Researcher: The target is a bacterial lysozyme inhibitor LprI N-terminal domain-containing protein, with the sequence: MQQLESLYRQGYQSEVVDRTLEKMIALENAQTRRELEIIEADLQVYERQYQMTSRDFQERFHDGELGDGADYFEWSALCDMAQILRERLHALQSER

The starting nanobody, numbered sequentially along its chain, is: EVQLVESGGGLVQAGGSLRLSCVASGITNFNLVLAWYRQPPGNERDWVATIGPGSTYYADSVKGRFTVSRDNAKNTLYLQMNSLEPEDTATYYCWDRLRKIWGQGTLVTVSS

Nothing here is measured: the structures and all changes in binding are computed predictions.

What does G52L do in the binder's CDR2?

Modeller: The modelled interaction gets much weaker. Gly52 only grazes the target's Ala77, and with leucine there is no reliable pose. Glycine has no side chain and allows unusual backbone angles, so the loop may need its small size or its flexibility. The starting design remains the reference, meaning the best so far, on which each new design is built.

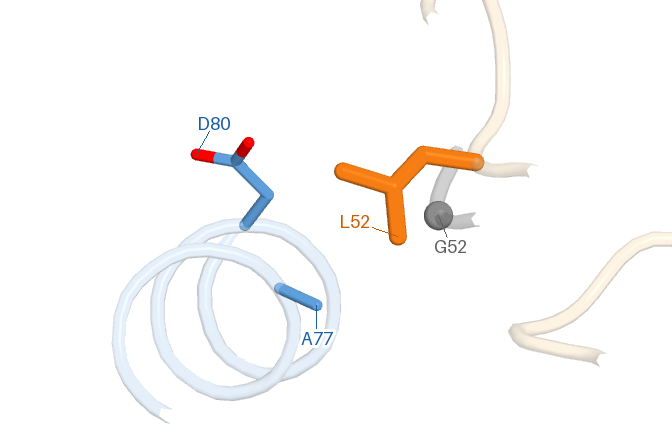
G52L beside the target's Ala77 and Asp80, with the old side chain in gray, the new one in orange and target residues in blue. Each close-up shows one of several predicted models, with close polar atoms joined by dashes; the discussion ignores those that don't recur across predictions.

Researcher: And L32Y, in CDR1?

Modeller: It strengthens the modelled interaction and becomes the reference. Leu32 just brushes the target's Met81, whereas Tyr32 packs against both Met81 and Glu35 and hydrogen-bonds to Glu35. Tyrosine seems suited to this mixed surface, offering a ring to the methionine and a hydroxyl to the acid.

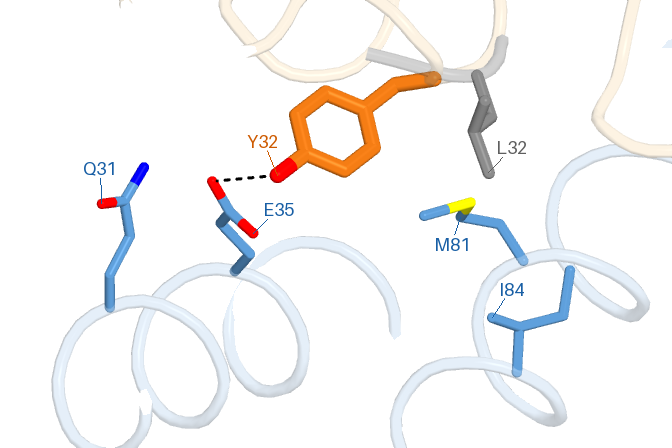
L32Y with the target's Gln31, Glu35, Met81 and Ile84.

Researcher: What about Y57D/R97Y, in CDR2 and CDR3?

Modeller: The modelled interaction is far weaker, and neither replacement is kept. The binder's Tyr57 lies against the target's Phe61 and Phe73 and hydrogen-bonds to Ser76, while Arg97 forms salt bridges with the target's Asp42 and Glu74 and touches Leu78. The variant has no dependable pose. Making the binder more negative against an acidic surface could hurt, but the two effects cannot be separated.

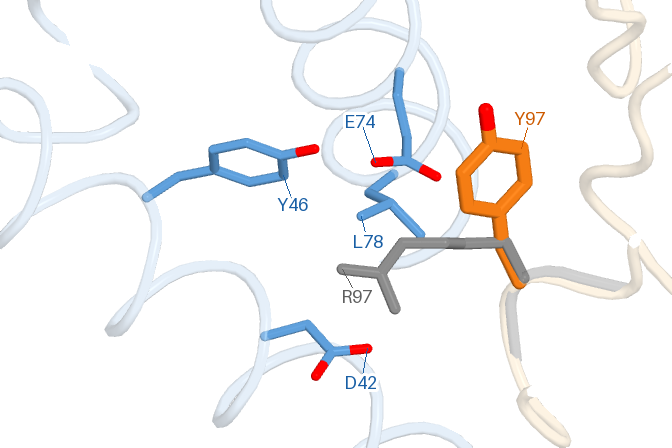
R97Y laid onto the earlier design's pose, with the target's Asp42, Tyr46, Glu74 and Leu78.

Researcher: How does W95R fare, at the base of CDR3?

Modeller: It weakens the modelled interaction, so Trp95 stays. The tryptophan lightly touches the target's Glu74, and arginine makes no lasting contact, although the binder's Tyr37 and Thr50 both pick up contacts with Glu74. A positive charge near an acid need not pair with it. The contacts leave the decline unexplained; perhaps tryptophan supports the loop.

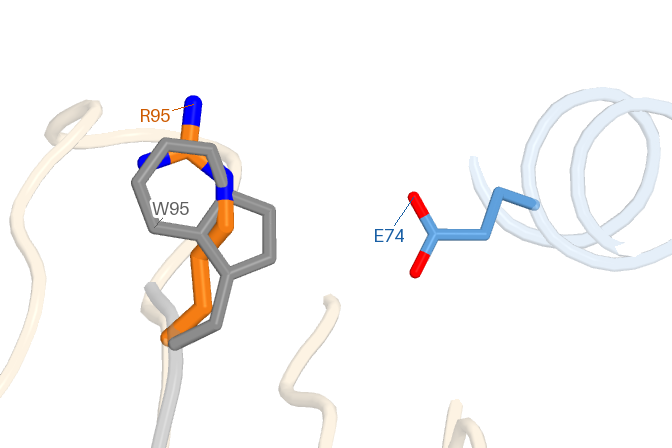
W95R near the target's Glu74.

Researcher: What happens with T50S, in CDR2?

Modeller: The modelled interaction becomes much weaker, and the reference keeps Thr50. Threonine sits at the edge of contact with the target's Ala77. Serine instead meets the target's Phe73, while the binder's framework Trp47 loses its packing on that ring. Threonine's extra methyl may help organize this patch, though the contacts hardly account for so large a drop.

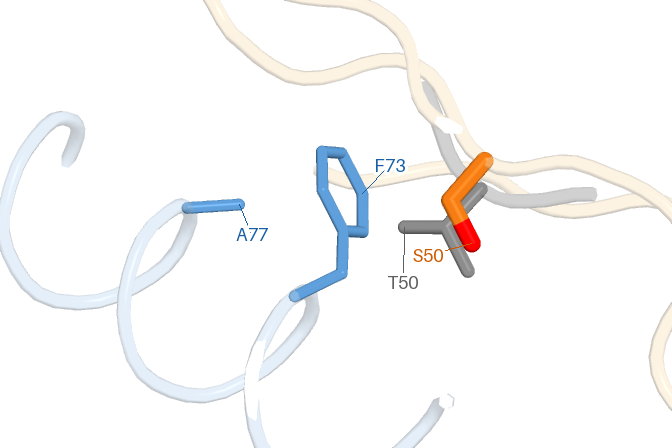
T50S with the target's Phe73 and Ala77.

Researcher: And R97S/L98H, together in CDR3?

Modeller: That pair gives a weaker modelled interaction and is dropped. Ser97 only skims the target's Asp42, Glu74 and Leu78, with neither of arginine's salt bridges. Leu98 covers the target's Glu35, Ile38 and Ile39, but the more polar histidine keeps only Ile38. Either loss of coverage could be responsible.

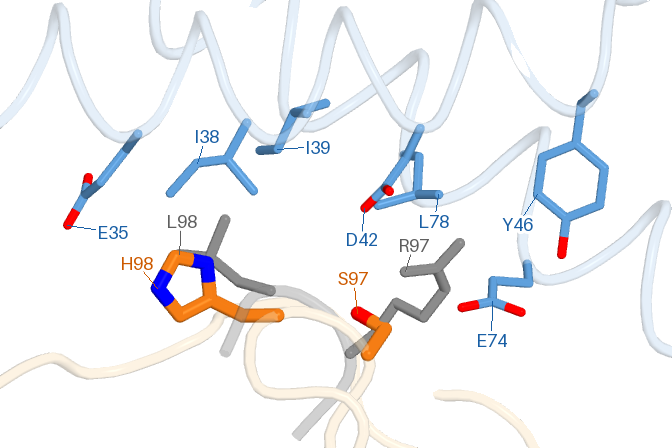
R97S/L98H with the target's Glu35, Ile38, Ile39, Asp42, Glu74 and Leu78.

Researcher: What comes of L34N/P53R, in CDR1 and CDR2?

Modeller: The modelled interaction weakens, leaving the reference as it is. Binder position 34 makes no steady target contact with either side chain. Pro53 rests on the target's Asp80, Met81 and Ile84; arginine keeps only Met81 and forms a salt bridge with Glu35. The pose shifts: the binder's Tyr32 leaves Glu35 for the target's Ile38, Ile39 and Asp42, and its Val33 comes off Ala77. The new bridge apparently does not make up for this rearrangement, which either replacement might cause.

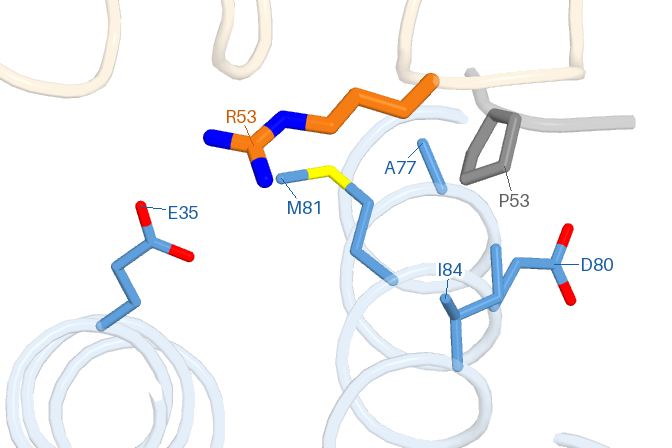
P53R with the target's Glu35, Asp80, Met81 and Ile84.

Researcher: How about P53I alone?

Modeller: Here the modelled interaction is weaker, so proline stays. Isoleucine still packs on the target's Met81 and Ile84 but loses Asp80. Being nonpolar is apparently not enough: proline's compact ring may fit better, or its constrained backbone may hold CDR2 in shape.

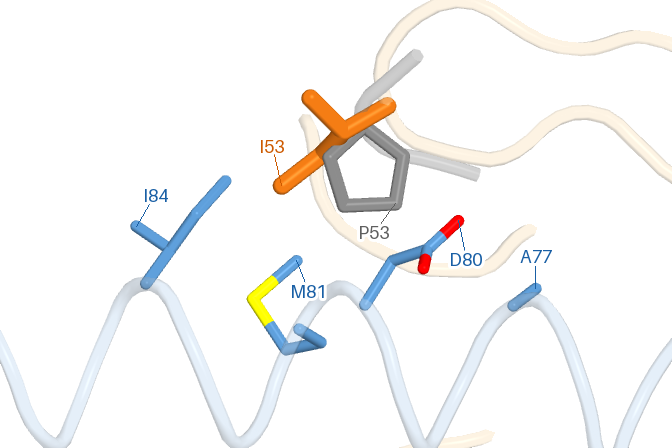
P53I with the target's Ala77, Asp80, Met81 and Ile84.

Researcher: What does Y57L do?

Modeller: It greatly weakens the modelled interaction and is not carried forward. Tyr57 has the target's Phe61, Phe73 and Ser76 as partners, but with leucine no pose can be trusted. Leucine's branched, wholly nonpolar side chain may sit poorly there, although that is only a guess without a pose.

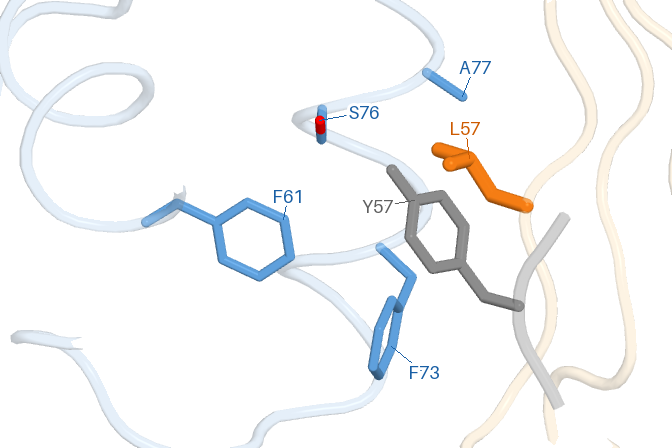
Y57L with the target's Phe61, Phe73, Ser76 and Ala77.

Researcher: And T28H/P53N, in CDR1 and CDR2?

Modeller: A far weaker modelled interaction results, and both are set aside. The binder's Thr28 only grazes the target's Gln31, while Pro53 is seated on Asp80, Met81 and Ile84. The variant settles into no clear pose. Losing proline is a plausible cause, given P53I, but histidine may contribute.

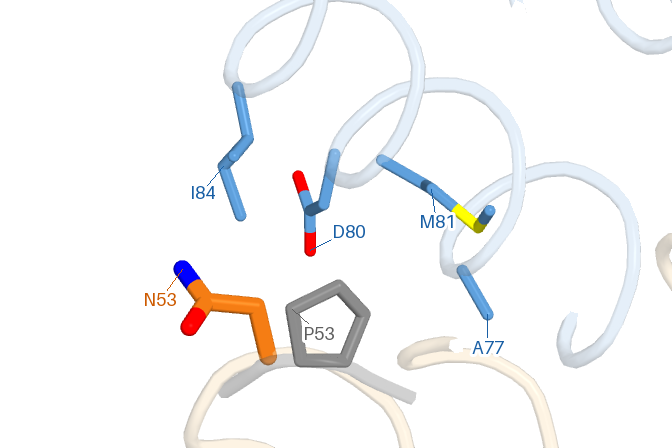
P53N with the target's Ala77, Asp80, Met81 and Ile84.

Researcher: What about G54R, in CDR2?

Modeller: The modelled interaction gets stronger, and Arg54 joins Tyr32 in the reference. Gly54 has no lasting contact with the target. Arginine lies along the target's Asp80, forms a salt bridge with it and hydrogen-bonds to Gln83. Its long, positive side chain probably helps by reaching unused polar partners while the binder's Pro53 remains in place.

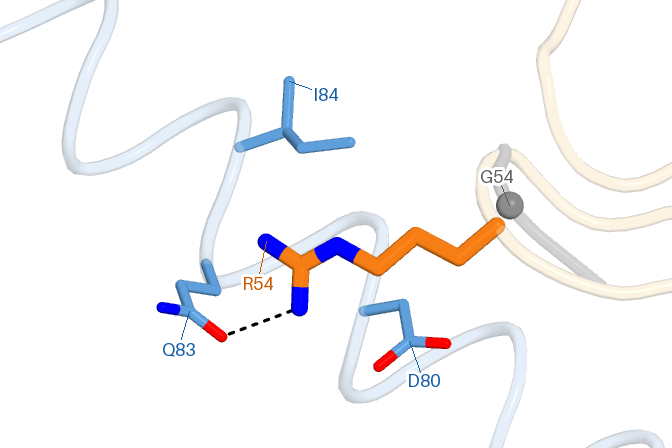
G54R with the target's Asp80, Gln83 and Ile84.

Researcher: How does R97Q/L98F turn out?

Modeller: This pair makes the modelled interaction stronger, and both enter the reference. Gln97 gives up arginine's salt bridges but hydrogen-bonds to the target's Asp42 and still packs against Glu74 and Leu78. Phe98 covers the same target residues as leucine, Glu35, Ile38 and Ile39, perhaps more fully with its broad ring. Meanwhile the binder's Arg54 gains packing on the target's Ile84 and a salt bridge with Glu87. Neither replacement can take the credit alone, but a charge at binder position 97 is evidently not essential.

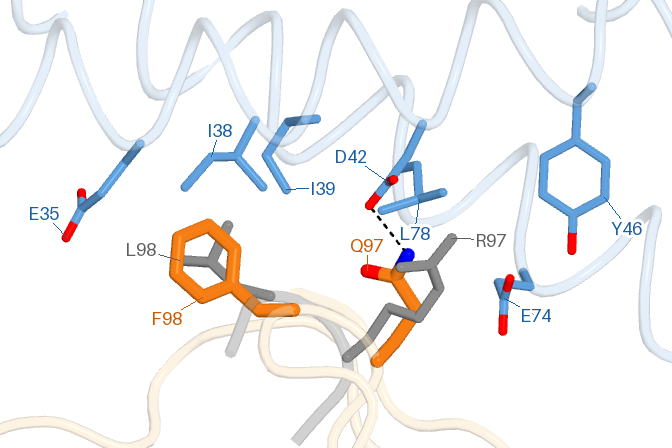
R97Q/L98F with the target's Glu35, Ile38, Ile39, Asp42, Glu74 and Leu78.

Researcher: And V33F, in CDR1?

Modeller: The modelled interaction weakens sharply, so Val33 is retained. Valine nestles against the target's Ala77 and Leu78, whereas phenylalanine yields no credible pose. Both are nonpolar, which suggests that the ring is too bulky for the space against this helix.

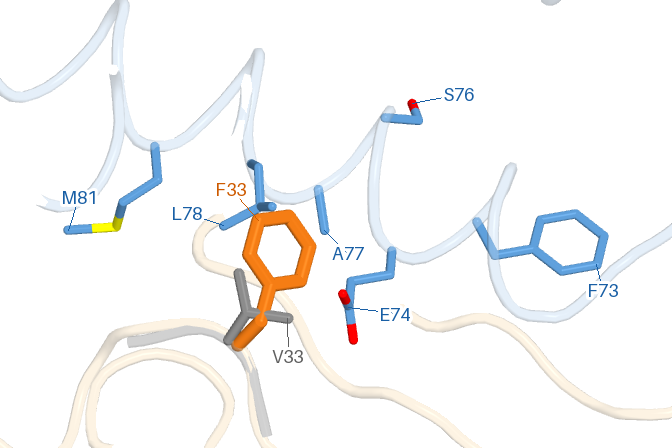
V33F laid onto the earlier design's pose, with the target's Phe73, Ala77, Leu78 and Met81.

Researcher: What happens with Y32L/P53A?

Modeller: It leaves the modelled interaction much weaker, and the reference stands. Leu32 touches the target's Met81 but lacks tyrosine's packing and hydrogen bond with Glu35. Ala53 keeps Met81 and loses Asp80 and Ile84. The binder's Asn29 picks up a hydrogen bond to Glu35, but its Arg54 and Gln97 lose theirs to the target's Gln83 and Asp42. Both replacements plausibly contribute, since one undoes an earlier gain and the other removes the proline.

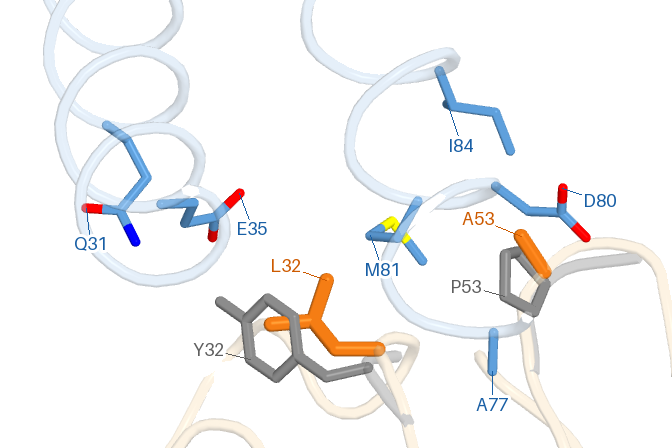
Y32L/P53A with the target's Glu35, Asp80, Met81 and Ile84.

Researcher: And P53K by itself?

Modeller: The modelled interaction is far weaker with lysine, which is not kept. Proline's fit against the target's Asp80, Met81 and Ile84 gives way to an uncertain pose. Even with an aspartate nearby, a long, charged side chain seems a poor substitute for the compact, rigid ring.

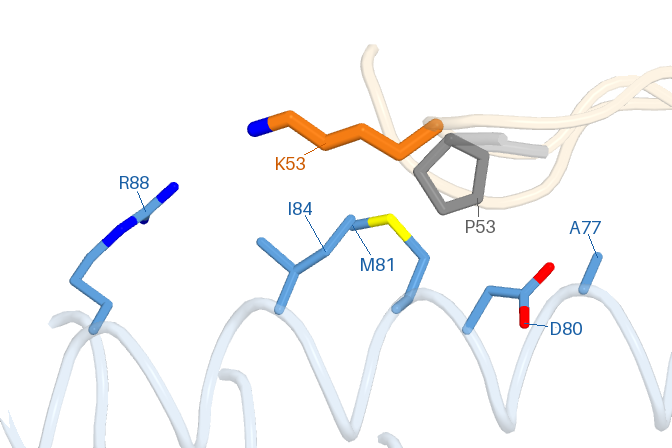
P53K with the target's Asp80, Met81, Ile84 and Arg88.

Researcher: What does V33A do?

Modeller: It makes the modelled interaction much weaker, and valine stays. Alanine touches the target's Met81 in place of Ala77 and Leu78. The binder's Gln97 trades its hydrogen bond to the target's Asp42 for one to the Glu74 backbone. The binder's Tyr37 also bonds to Glu74, and its Tyr32 meets the target's Leu85, without making up the loss. Taken with V33F, this suggests a space that alanine underfills and phenylalanine overfills.

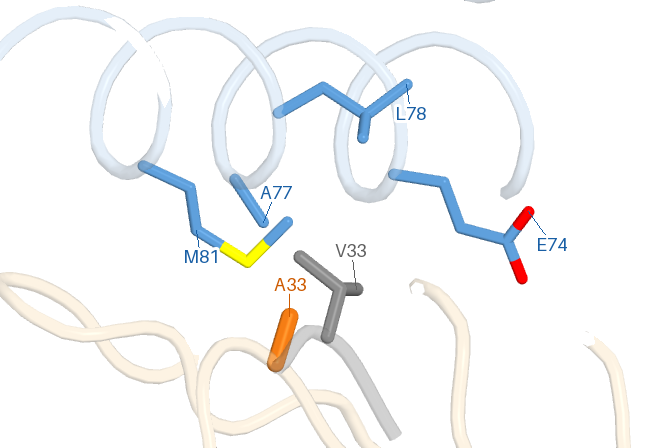
V33A with the target's Glu74, Ala77, Leu78 and Met81.

Researcher: How about Y57S?

Modeller: The modelled interaction is essentially unchanged, and the reference keeps Tyr57. Serine still touches the target's Phe73 but loses Phe61 and the hydrogen bond to Ser76. So neither the ring nor that bond seems indispensable. Serine shares tyrosine's hydroxyl and is small enough to avoid crowding, but the contacts do not explain why it is tolerated when leucine, on an earlier reference, is not.

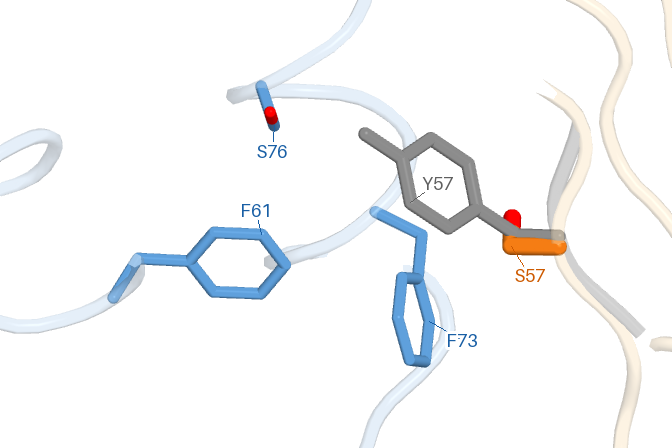
Y57S with the target's Phe61, Phe73 and Ser76.

Researcher: And R54D/F98M?

Modeller: Together they weaken the modelled interaction greatly, and neither is adopted. Arg54 packs on the target's Asp80 and Ile84, hydrogen-bonds to Gln83 and pairs with Glu87, while aspartate merely brushes Ile84. Met98 keeps phenylalanine's partners on the target, Glu35, Ile38 and Ile39, and the binder's Gln97 gains a hydrogen bond to Glu74. Putting a negative charge near two acids is the likelier cause, though methionine's share is unknown.

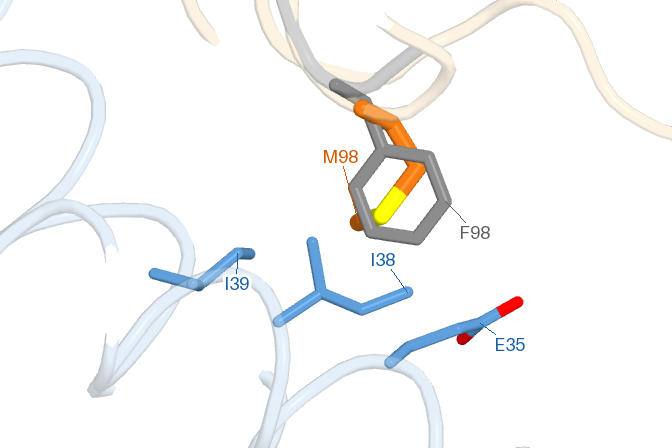
F98M with the target's Glu35, Ile38 and Ile39.

Researcher: Which design is best overall?

Modeller: The one carrying L32Y/G54R/R97Q/L98F. Its modelled interaction is much stronger than that of the starting nanobody, and its interface is predicted with confidence. Its sequence is: EVQLVESGGGLVQAGGSLRLSCVASGITNFNYVLAWYRQPPGNERDWVATIGPRSTYYADSVKGRFTVSRDNAKNTLYLQMNSLEPEDTATYYCWDQFRKIWGQGTLVTVSS

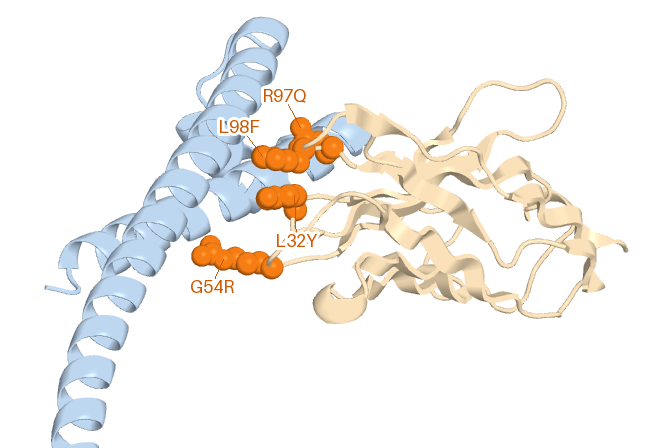
The whole final complex, with the target in pale blue, the binder in pale orange and the side chains that differ from the start as orange spheres.

Researcher: What does this target want from a binder?

Modeller: The predictions favor close-fitting nonpolar side chains on its helices, with hydrogen-bond donors or positive charges that reach the surrounding acids. On the target's Ala77, Leu78, Met81 and Ile84 patch, that means a mid-sized valine at binder position 33 and proline at 53, with Thr50 and Gly52 retained nearby. For the acids, they favor tyrosine at 32 against the target's Glu35, and arginine at 54 toward Asp80, Gln83 and Glu87.

In CDR3, the favored pair is glutamine at 97, bonding to the target's Asp42, and phenylalanine at 98, covering Ile38 and Ile39. The binder's Lys100 also pairs with Asp42, and its Trp95 is better kept than made arginine. The binder's Trp47 and Tyr57 cover the target's Phe73, though serine serves about as well at 57.

The predictions argue against bulk at binder position 52, a much larger or smaller side chain at 33, leucine at 57, replacing Pro53 and, less certainly, an acid at 54. Positive charge appears useful only where it reaches a partner without disturbing the packing around it.